Side chains at the interface of a minibinder and a DUF2132 protein

A tryptophan on one of the target's helices was the landmark of this site, which also held a phenylalanine, an arginine and several lysines. The target was a bacterial DUF2132 domain-containing protein, and its partner was a helical minibinder of 94 residues.

The target sequence: MTEPTEKPQPDLAQSDKAQPRNPLHGLTLEAIVTELVAYYGWEQLGEQINIRCFTDDPSIKSSLKFLRKTPWAREKVESLYLYVQRKQSKKKEGPHGI

The starting binder: SPEDERELRRIARENAEEAYRILEERRAALGGGSAAAAEEFGENGEITPDDVAAASVNYFQEKYASSPRLMRLMDRYAEIINDMAPEILRELQQ

Here is the predicted structure of the unmutated complex.
């Protein structure tokens, strides 16, 4: 039998299809920061990433200005977001099928 | 280490001075006091401590890319410059 073991009809949303190389594709930096603030709050977010825009009179607007011009800080924020997303997805993991 | 801390603080002062010069050139190119400058910098197009800190971190990364030891200290450097930037900016604007 040469069919795929799962009857995924041809759509292998799977391995050989081009997938986004950026797991953050389609997300704005504003959305990322907004979700991190909702998850941690400003105080704990500043403990995770100790930068002034999170610790001194924090706001979404000031954070976006800083992060857009600071590649190092943006990378730390994006990595933290992916970490949080992984933790949250373990609670909702449902196999799509095999 | 105490020696790393002292070195990073010295570098922070030197880099903040260069960062400020670069920021002033950018600000002037945008027309200081313009709407474009106000979008990139603080209100009224003024350079803020966050501007200095961001430019200094970027400059550190570029300048010391060939030093594995200093690059491993990048997170600590960012903390130091974030603490020092307000005072350094006030001194540079005197």
């Amino acid at each position: 039998m040469t069919e795929p073991t799962e009857k995924p009809q041809p759509d292998l949303a799977q391995s050989d299809k081009a997938q986004p190389r950026n797991p953050l594709h389609g997300l704005t930096l504003e959305a990322i920061v907004t979700e991190l603030v909702a998850y941690y709050g400003w105080e704990q977010l500043g403990e995770q990433i100790n930068i002034r825009c999170f610790t001194d009179d924090p706001s979404i607007k000031s954070s976006l200005k800083f992060l857009r011009k600071t590649p190092w800080a943006r990378e730390k924020v994006e990595s933290l977001y992916l970490y949080v997303q992984r933790k949250q997805s373990k609670k909702k993991e449902g196999p799509h099928g095999i | 280490s105490p020696e790393d801390e002292r070195e990073l603080r010295r570098i922070a002062r030197e880099n903040a001075e260069e960062a400020y010069r670069i920021l002033e050139e950018r600000r002037a190119a945008l027309g200081g006091g313009s709407a474009a400058a106000a979008e990139e910098f603080g209100e009224n197009g003024e350079i803020t401590p966050d501007d200095v800190a961001a430019a200094s971190v970027n400059y550190f990364q570029e300048k010391y890319a060939s030093s594995p030891r200093l690059m491993r200290l990048m997170d600590r450097y960012a903390e130091i410059i974030n603490d020092m930037a307000p005072e350094i900016l006030r001194e540079l604007q005197q």

Every structure and outcome here was computed, and none was tested by experiment. Each step was compared with the parent sequence, meaning the best design up to that point.

1. We began with aspartate in place of Pro49, which grazed the target's Arg52, and leucine in place of Met74, which rested on the target's Trp72. The predicted consequence was weakened binding. No reliable pose emerged, so the contacts could not assign blame.

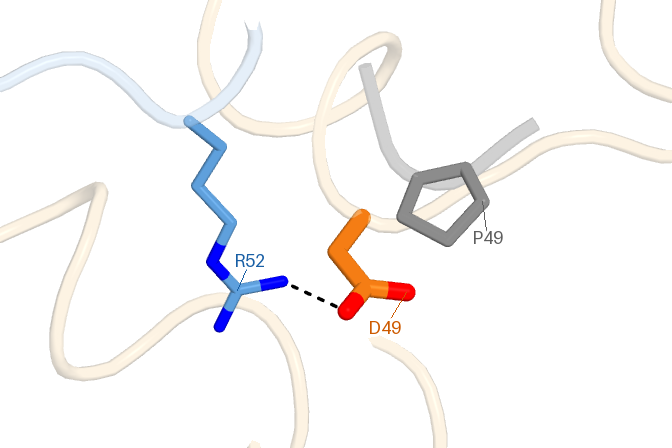
Aspartate in place of Pro49 near target Arg52, with the old side chain gray, the new one orange and target residues blue. These views use one predicted model apiece and draw its polar contacts as dashes; the text goes by what most predictions agree on, which may be fewer bonds.

2. Next came lysine in place of Gln61, methionine in place of Asp75 and lysine in place of Ala78. All three originals touched target Trp72, Gln61 only faintly, and Asp75 also formed a salt bridge with target Lys76. With these edits applied, modelled binding was reduced. The pose was uncertain, but extra positive charge may have suited this lysine-rich surface poorly.

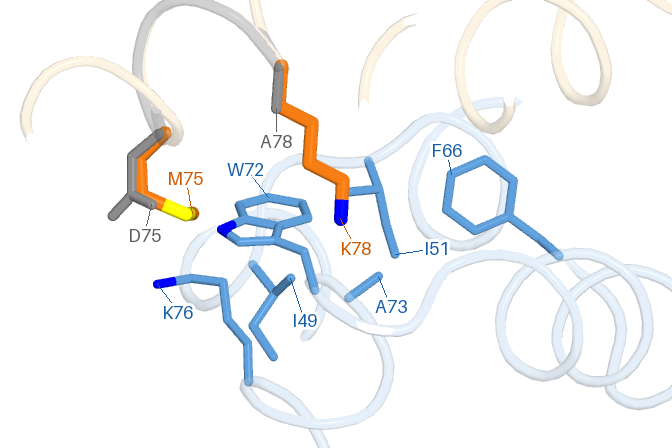
Lysine in place of Ala78 and methionine in place of Asp75, overlaid on the parent pose near target Phe66, Trp72 and Lys76.

3. This step put aspartate in place of Glu39, which brushed target Lys65, and glutamate in place of Phe41, whose backbone hydrogen-bonded to that lysine from a loop. The variant was predicted to engage the target less strongly than the parent sequence did. Without a dependable pose, the cause stayed open.

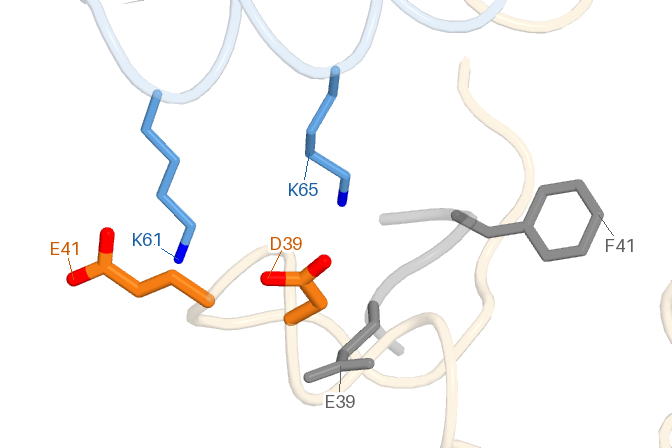
Glutamate in place of Phe41 and aspartate in place of Glu39, overlaid on the parent pose near target Lys61 and Lys65.

4. Leucine went in place of Ala38, whose backbone bonded to target Lys65, and alanine in place of Val57, which lay against target Thr70 and Trp72. The pair seemed to leave computed affinity lower. The binder could not be placed reliably, though shrinking residue 57 may have removed useful packing.

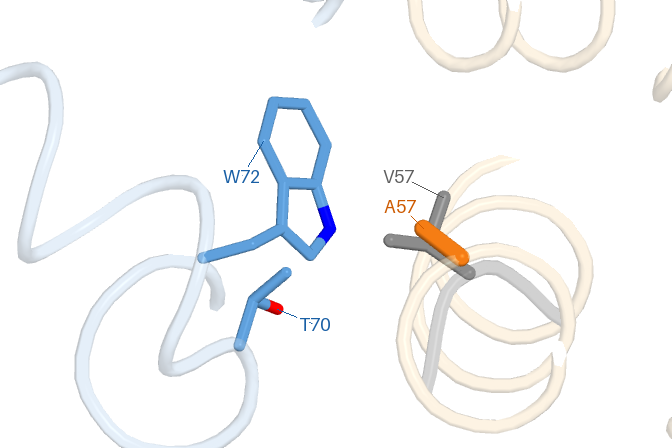
Alanine in place of Val57, beside target Thr70 and Trp72.

5. Then came serine in place of Glu79, a residue of the binder's fourth helix that leaned on Asn50 in a target loop. The binder bearing serine far outperformed the parent sequence in the prediction, and the edit was carried forward. Ser79 kept the packing and added a hydrogen bond to Asn50, while binder Asp50 and Ala53 settled against target Arg52. A short polar side chain probably fitted the loop better, even though some contacts with target Phe66 and Trp72 were lost.

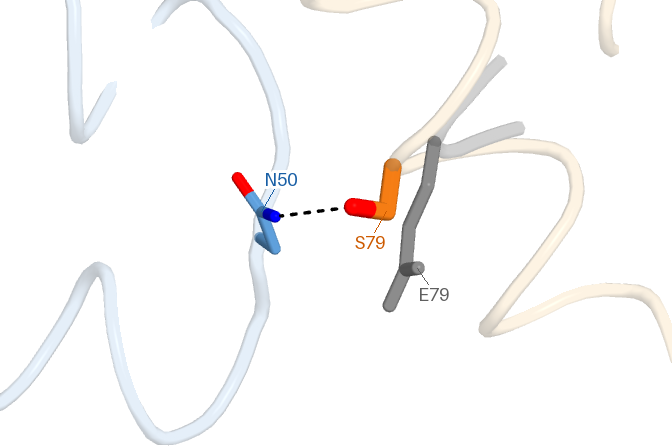
Serine in place of Glu79, beside target Asn50.

6. Glutamine in place of Phe41 was paired with tyrosine in place of Asn82. Phe41 still bonded to target Lys65, while Asn82 hydrogen-bonded to target Asn50, Arg52 and Thr55. The predicted consequence was greatly weakened binding, with no trustworthy pose. Tyrosine may have been too bulky there, but its effect could not be separated from glutamine's.

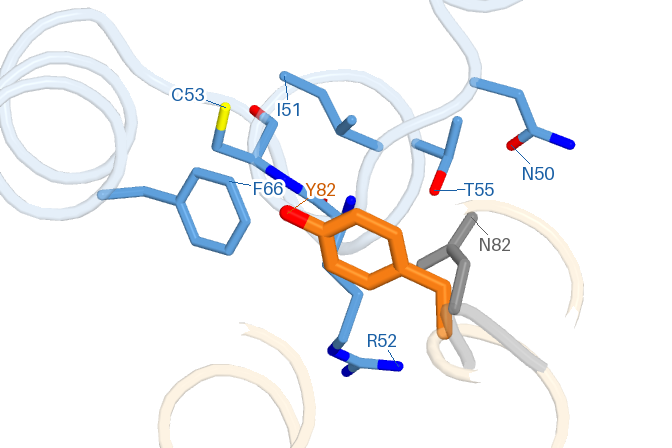
Tyrosine in place of Asn82, overlaid on the parent pose near target Asn50, Ile51, Arg52 and Thr55.

7. Glutamate went in place of Asn58, which reached from the third helix to touch target Thr70 and bond with the backbone of target Lys69. With this edit applied, expected binding was sharply reduced, and the pose was unresolved. An amide can donate a hydrogen bond to a backbone carbonyl and a carboxylate cannot, which plausibly explained the loss.

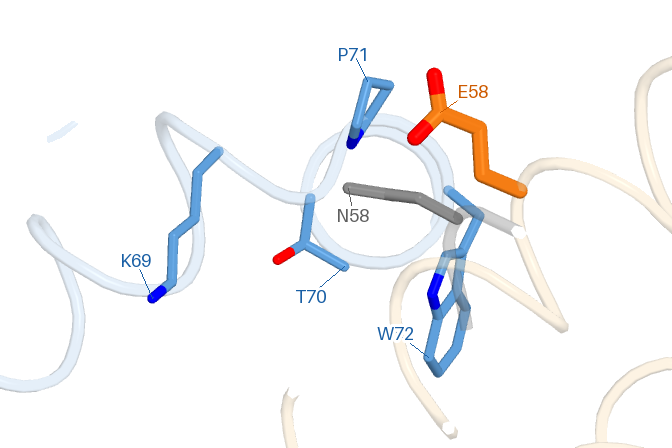
Glutamate in place of Asn58, near target Lys69, Thr70, Pro71 and Trp72.

8. Here tryptophan stood in place of Gly42, which skimmed target Lys65, and tyrosine in place of Ser79, the partner of target Asn50. The variant was modelled as engaging far less strongly than the parent sequence did. No convincing pose formed, and either large ring could have crowded the interface.

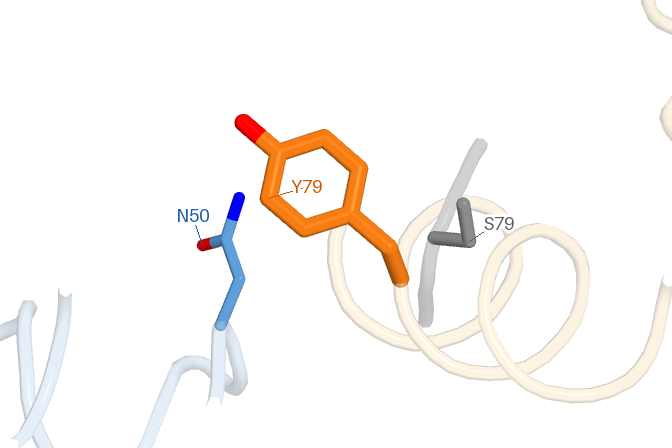
Tyrosine in place of Ser79, beside target Asn50.

9. Aspartate in place of Glu39 returned, now with histidine in place of Phe41, both at positions touching target Lys65. These edits seemed to leave predicted affinity about where it was, and the parent sequence stayed. Both new residues only grazed Lys65, and the backbone bond from position 41 was gone. Histidine's flat ring may have stood in adequately for phenylalanine's.

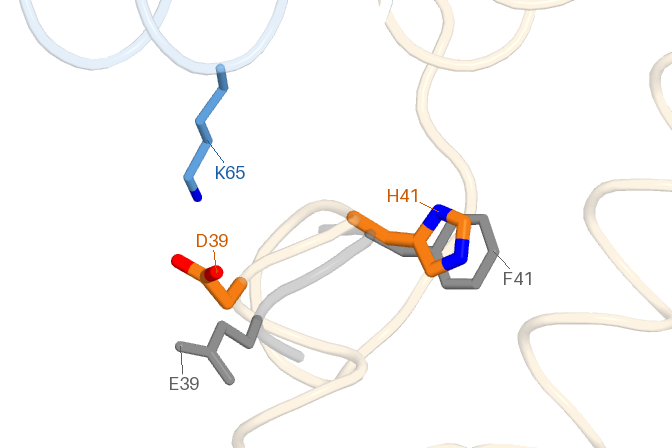
Histidine in place of Phe41 and aspartate in place of Glu39, near target Lys65.

10. What about leucine alone in place of Phe41, with its backbone bond to target Lys65? The binder bearing leucine underperformed the parent sequence in the calculation. Yet that bond survived and neighbouring backbone bonds appeared, although binder Ala53 lost touch with target Arg52. The contacts gave no clear explanation, but the comparison with histidine suggested a preference for a ring.

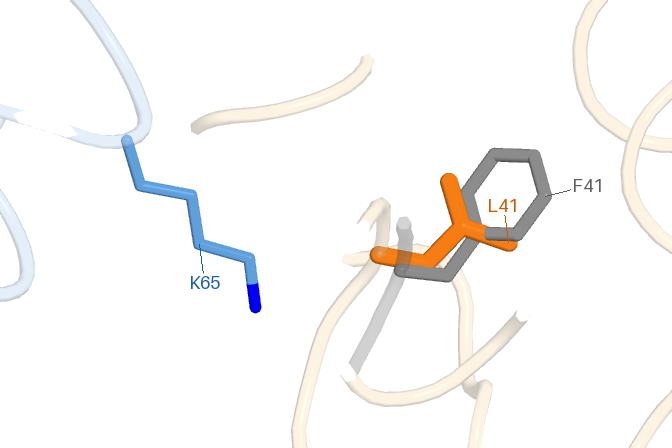
Leucine in place of Phe41, near target Lys65.

11. Leucine went in place of Ala78, which sat against target Trp72, and glycine in place of Asn82, with its web of hydrogen bonds. The predicted consequence was strengthened binding, and both edits were kept. Leu78 reached target Ile51, Phe66 and Ala73, whereas Gly82 scarcely met target Arg52. New hydrophobic packing may have outweighed the lost bonds, with glycine perhaps making room.

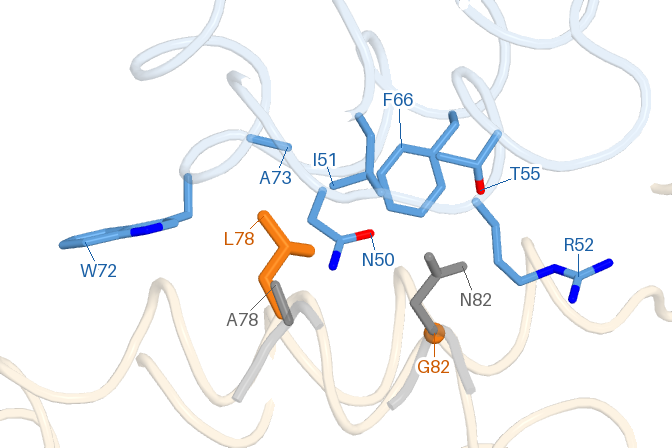
Leucine in place of Ala78 and glycine in place of Asn82, among target Ile51, Arg52, Phe66, Trp72 and Ala73.

12. Leucine in place of Val57, which touched target Thr70, came with asparagine in place of Gly82, which brushed target Arg52. With both applied, computed binding was greatly reduced. Leu57 still met Thr70 and Asn82 regained contacts along the target's Asn50 to Arg52 stretch, but binder Leu78 came off target Phe66. Perhaps Asn82 and Leu78 competed for space, although neither edit was tested alone.

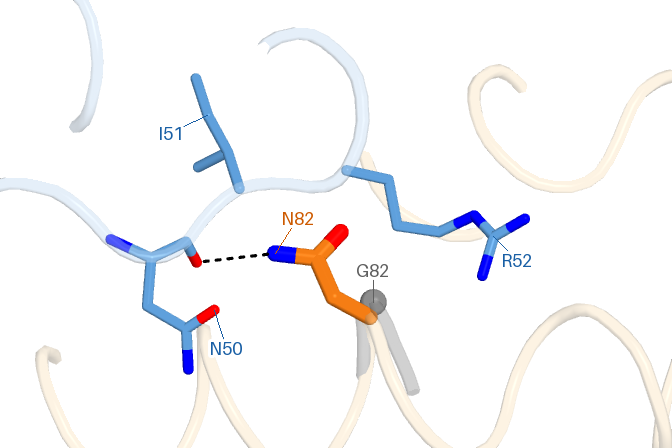
Asparagine in place of Gly82, beside target Asn50, Ile51 and Arg52.

13. This step combined glycine in place of Glu39, leucine in place of Val57 and alanine in place of Leu78. The old residues had contacted, respectively, the target's Lys65, its Thr70, and its patch of Ile51, Phe66 and Ala73. The variant was predicted to engage more strongly than the parent sequence did, and it became the new parent. Gly39 only grazed Lys65, but binder Leu57, Asp75 and Ala78 all pressed on target Trp72, and Ser79 bonded backbone to backbone with target Asn50. Enclosing the tryptophan probably helped, though the credit belonged to the set.

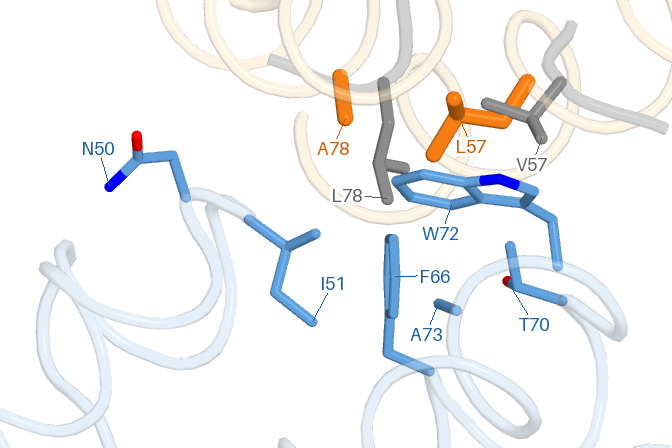
Alanine in place of Leu78 and leucine in place of Val57, among target Ile51, Phe66, Thr70 and Trp72.

14. Serine went in place of Ala54, which nestled against target Phe66 and Lys69. It appeared to leave modelled affinity essentially unchanged, and it was not kept. Ser54 held the packing and added hydrogen bonds to target Thr70 and the Lys69 backbone. Those bonds may merely have repaid the cost of taking a hydroxyl out of water.

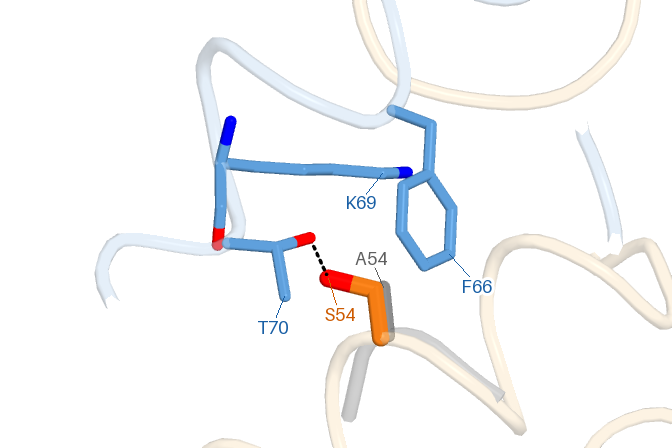
Serine in place of Ala54, beside target Phe66, Lys69 and Thr70.

15. Next were isoleucine in place of Leu8, aspartate in place of Pro86 and valine in place of Leu92. Only Pro86 had steadily touched the target, at Arg52. The binder bearing these edits fell far short of the parent sequence in the prediction. Asp86 formed a salt bridge with Arg52 but lay near target Asp56, and binder Asp50 and Gly82 lost contacts with that arginine. Charge repulsion was a plausible cause, though the other edits might have disturbed the fold.

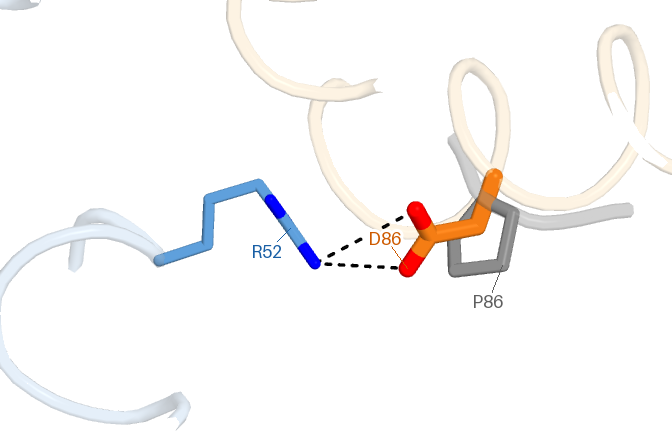
Aspartate in place of Pro86, beside target Arg52.

16. Glutamine went in place of Gly39, at the fringe of target Lys65, and phenylalanine in place of Ala54, against target Phe66 and Lys69. The computed consequence was much weaker binding, with no settled pose. Since alanine and serine both fitted at 54, the ring probably overfilled the space, though it was not tested alone.

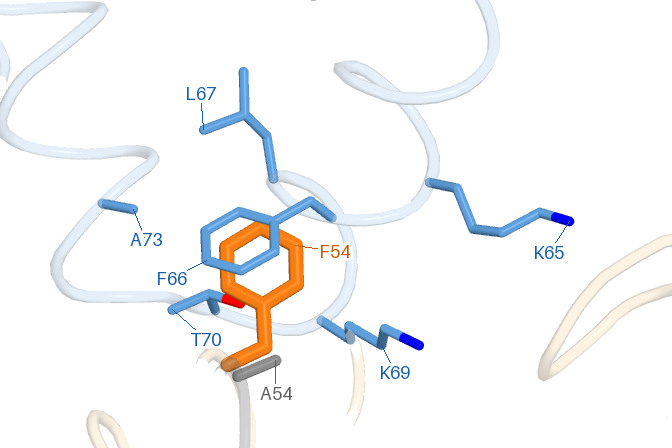
Phenylalanine in place of Ala54, overlaid on the parent pose near target Phe66, Lys69 and Thr70.

17. Aspartate in place of Glu40, whose backbone bonded to target Lys69, accompanied valine in place of Asp75, which touched target Trp72 and paired with target Lys76. With these applied, predicted binding was severely reduced. No pose was reliable, so the missing salt bridge was only a likely contributor.

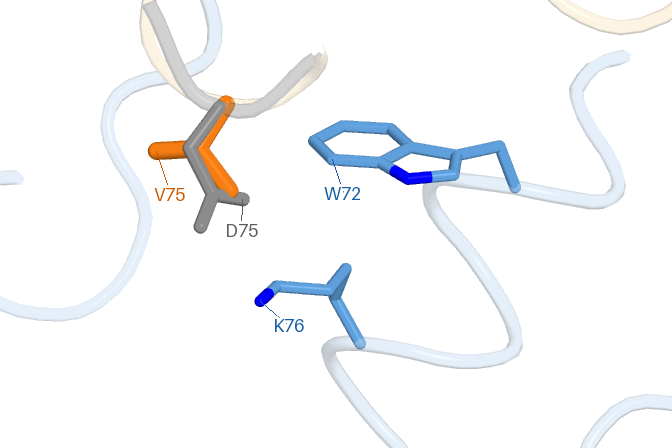
Valine in place of Asp75, overlaid on the parent pose near target Trp72 and Lys76.

The best design overall came from step 13: SPEDERELRRIARENAEEAYRILEERRAALGGGSAAAAGEFGENGEITPDDVAAASLNYFQEKYASSPRLMRLMDRYASIIGDMAPEILRELQQ

It carried glycine in place of Glu39, leucine in place of Val57, serine in place of Glu79 and glycine in place of Asn82. Its predicted binding was far better than the start's, and its interface was modelled with confidence.

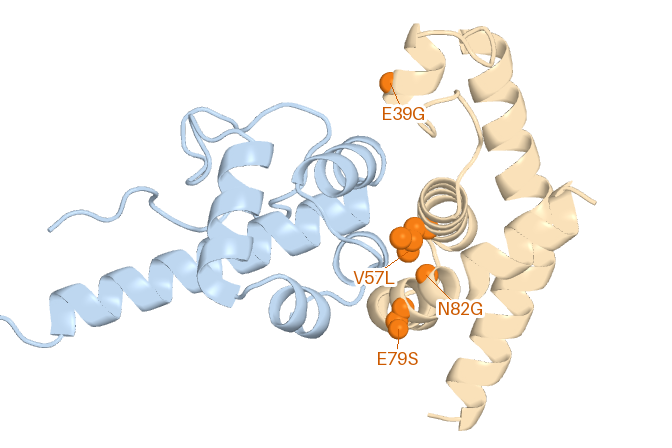
The final complex, with the target pale blue, the binder pale orange and side chains that differ from the start as orange spheres.

So what did this target want? The predictions favored hydrophobic packing around its Trp72, supplied by binder Leu57, Met74 and Ala78, although leucine at 57 succeeded only alongside Gly39, Ala78 and Gly82. The favored design met the target's Arg52, Lys69 and Lys76 with acids at binder positions 50, 51 and 75. Elsewhere on the binder, the predictions favored an amide at 58, a ring at 41, small residues at 54 and 82, and, most clearly, serine at 79. They disfavored glutamate at 58 or 79 and leucine at 41. On the less certain evidence of combined edits, they also argued against large aromatics at 54, 79 or 82, an acid at 86, and giving up Asp75.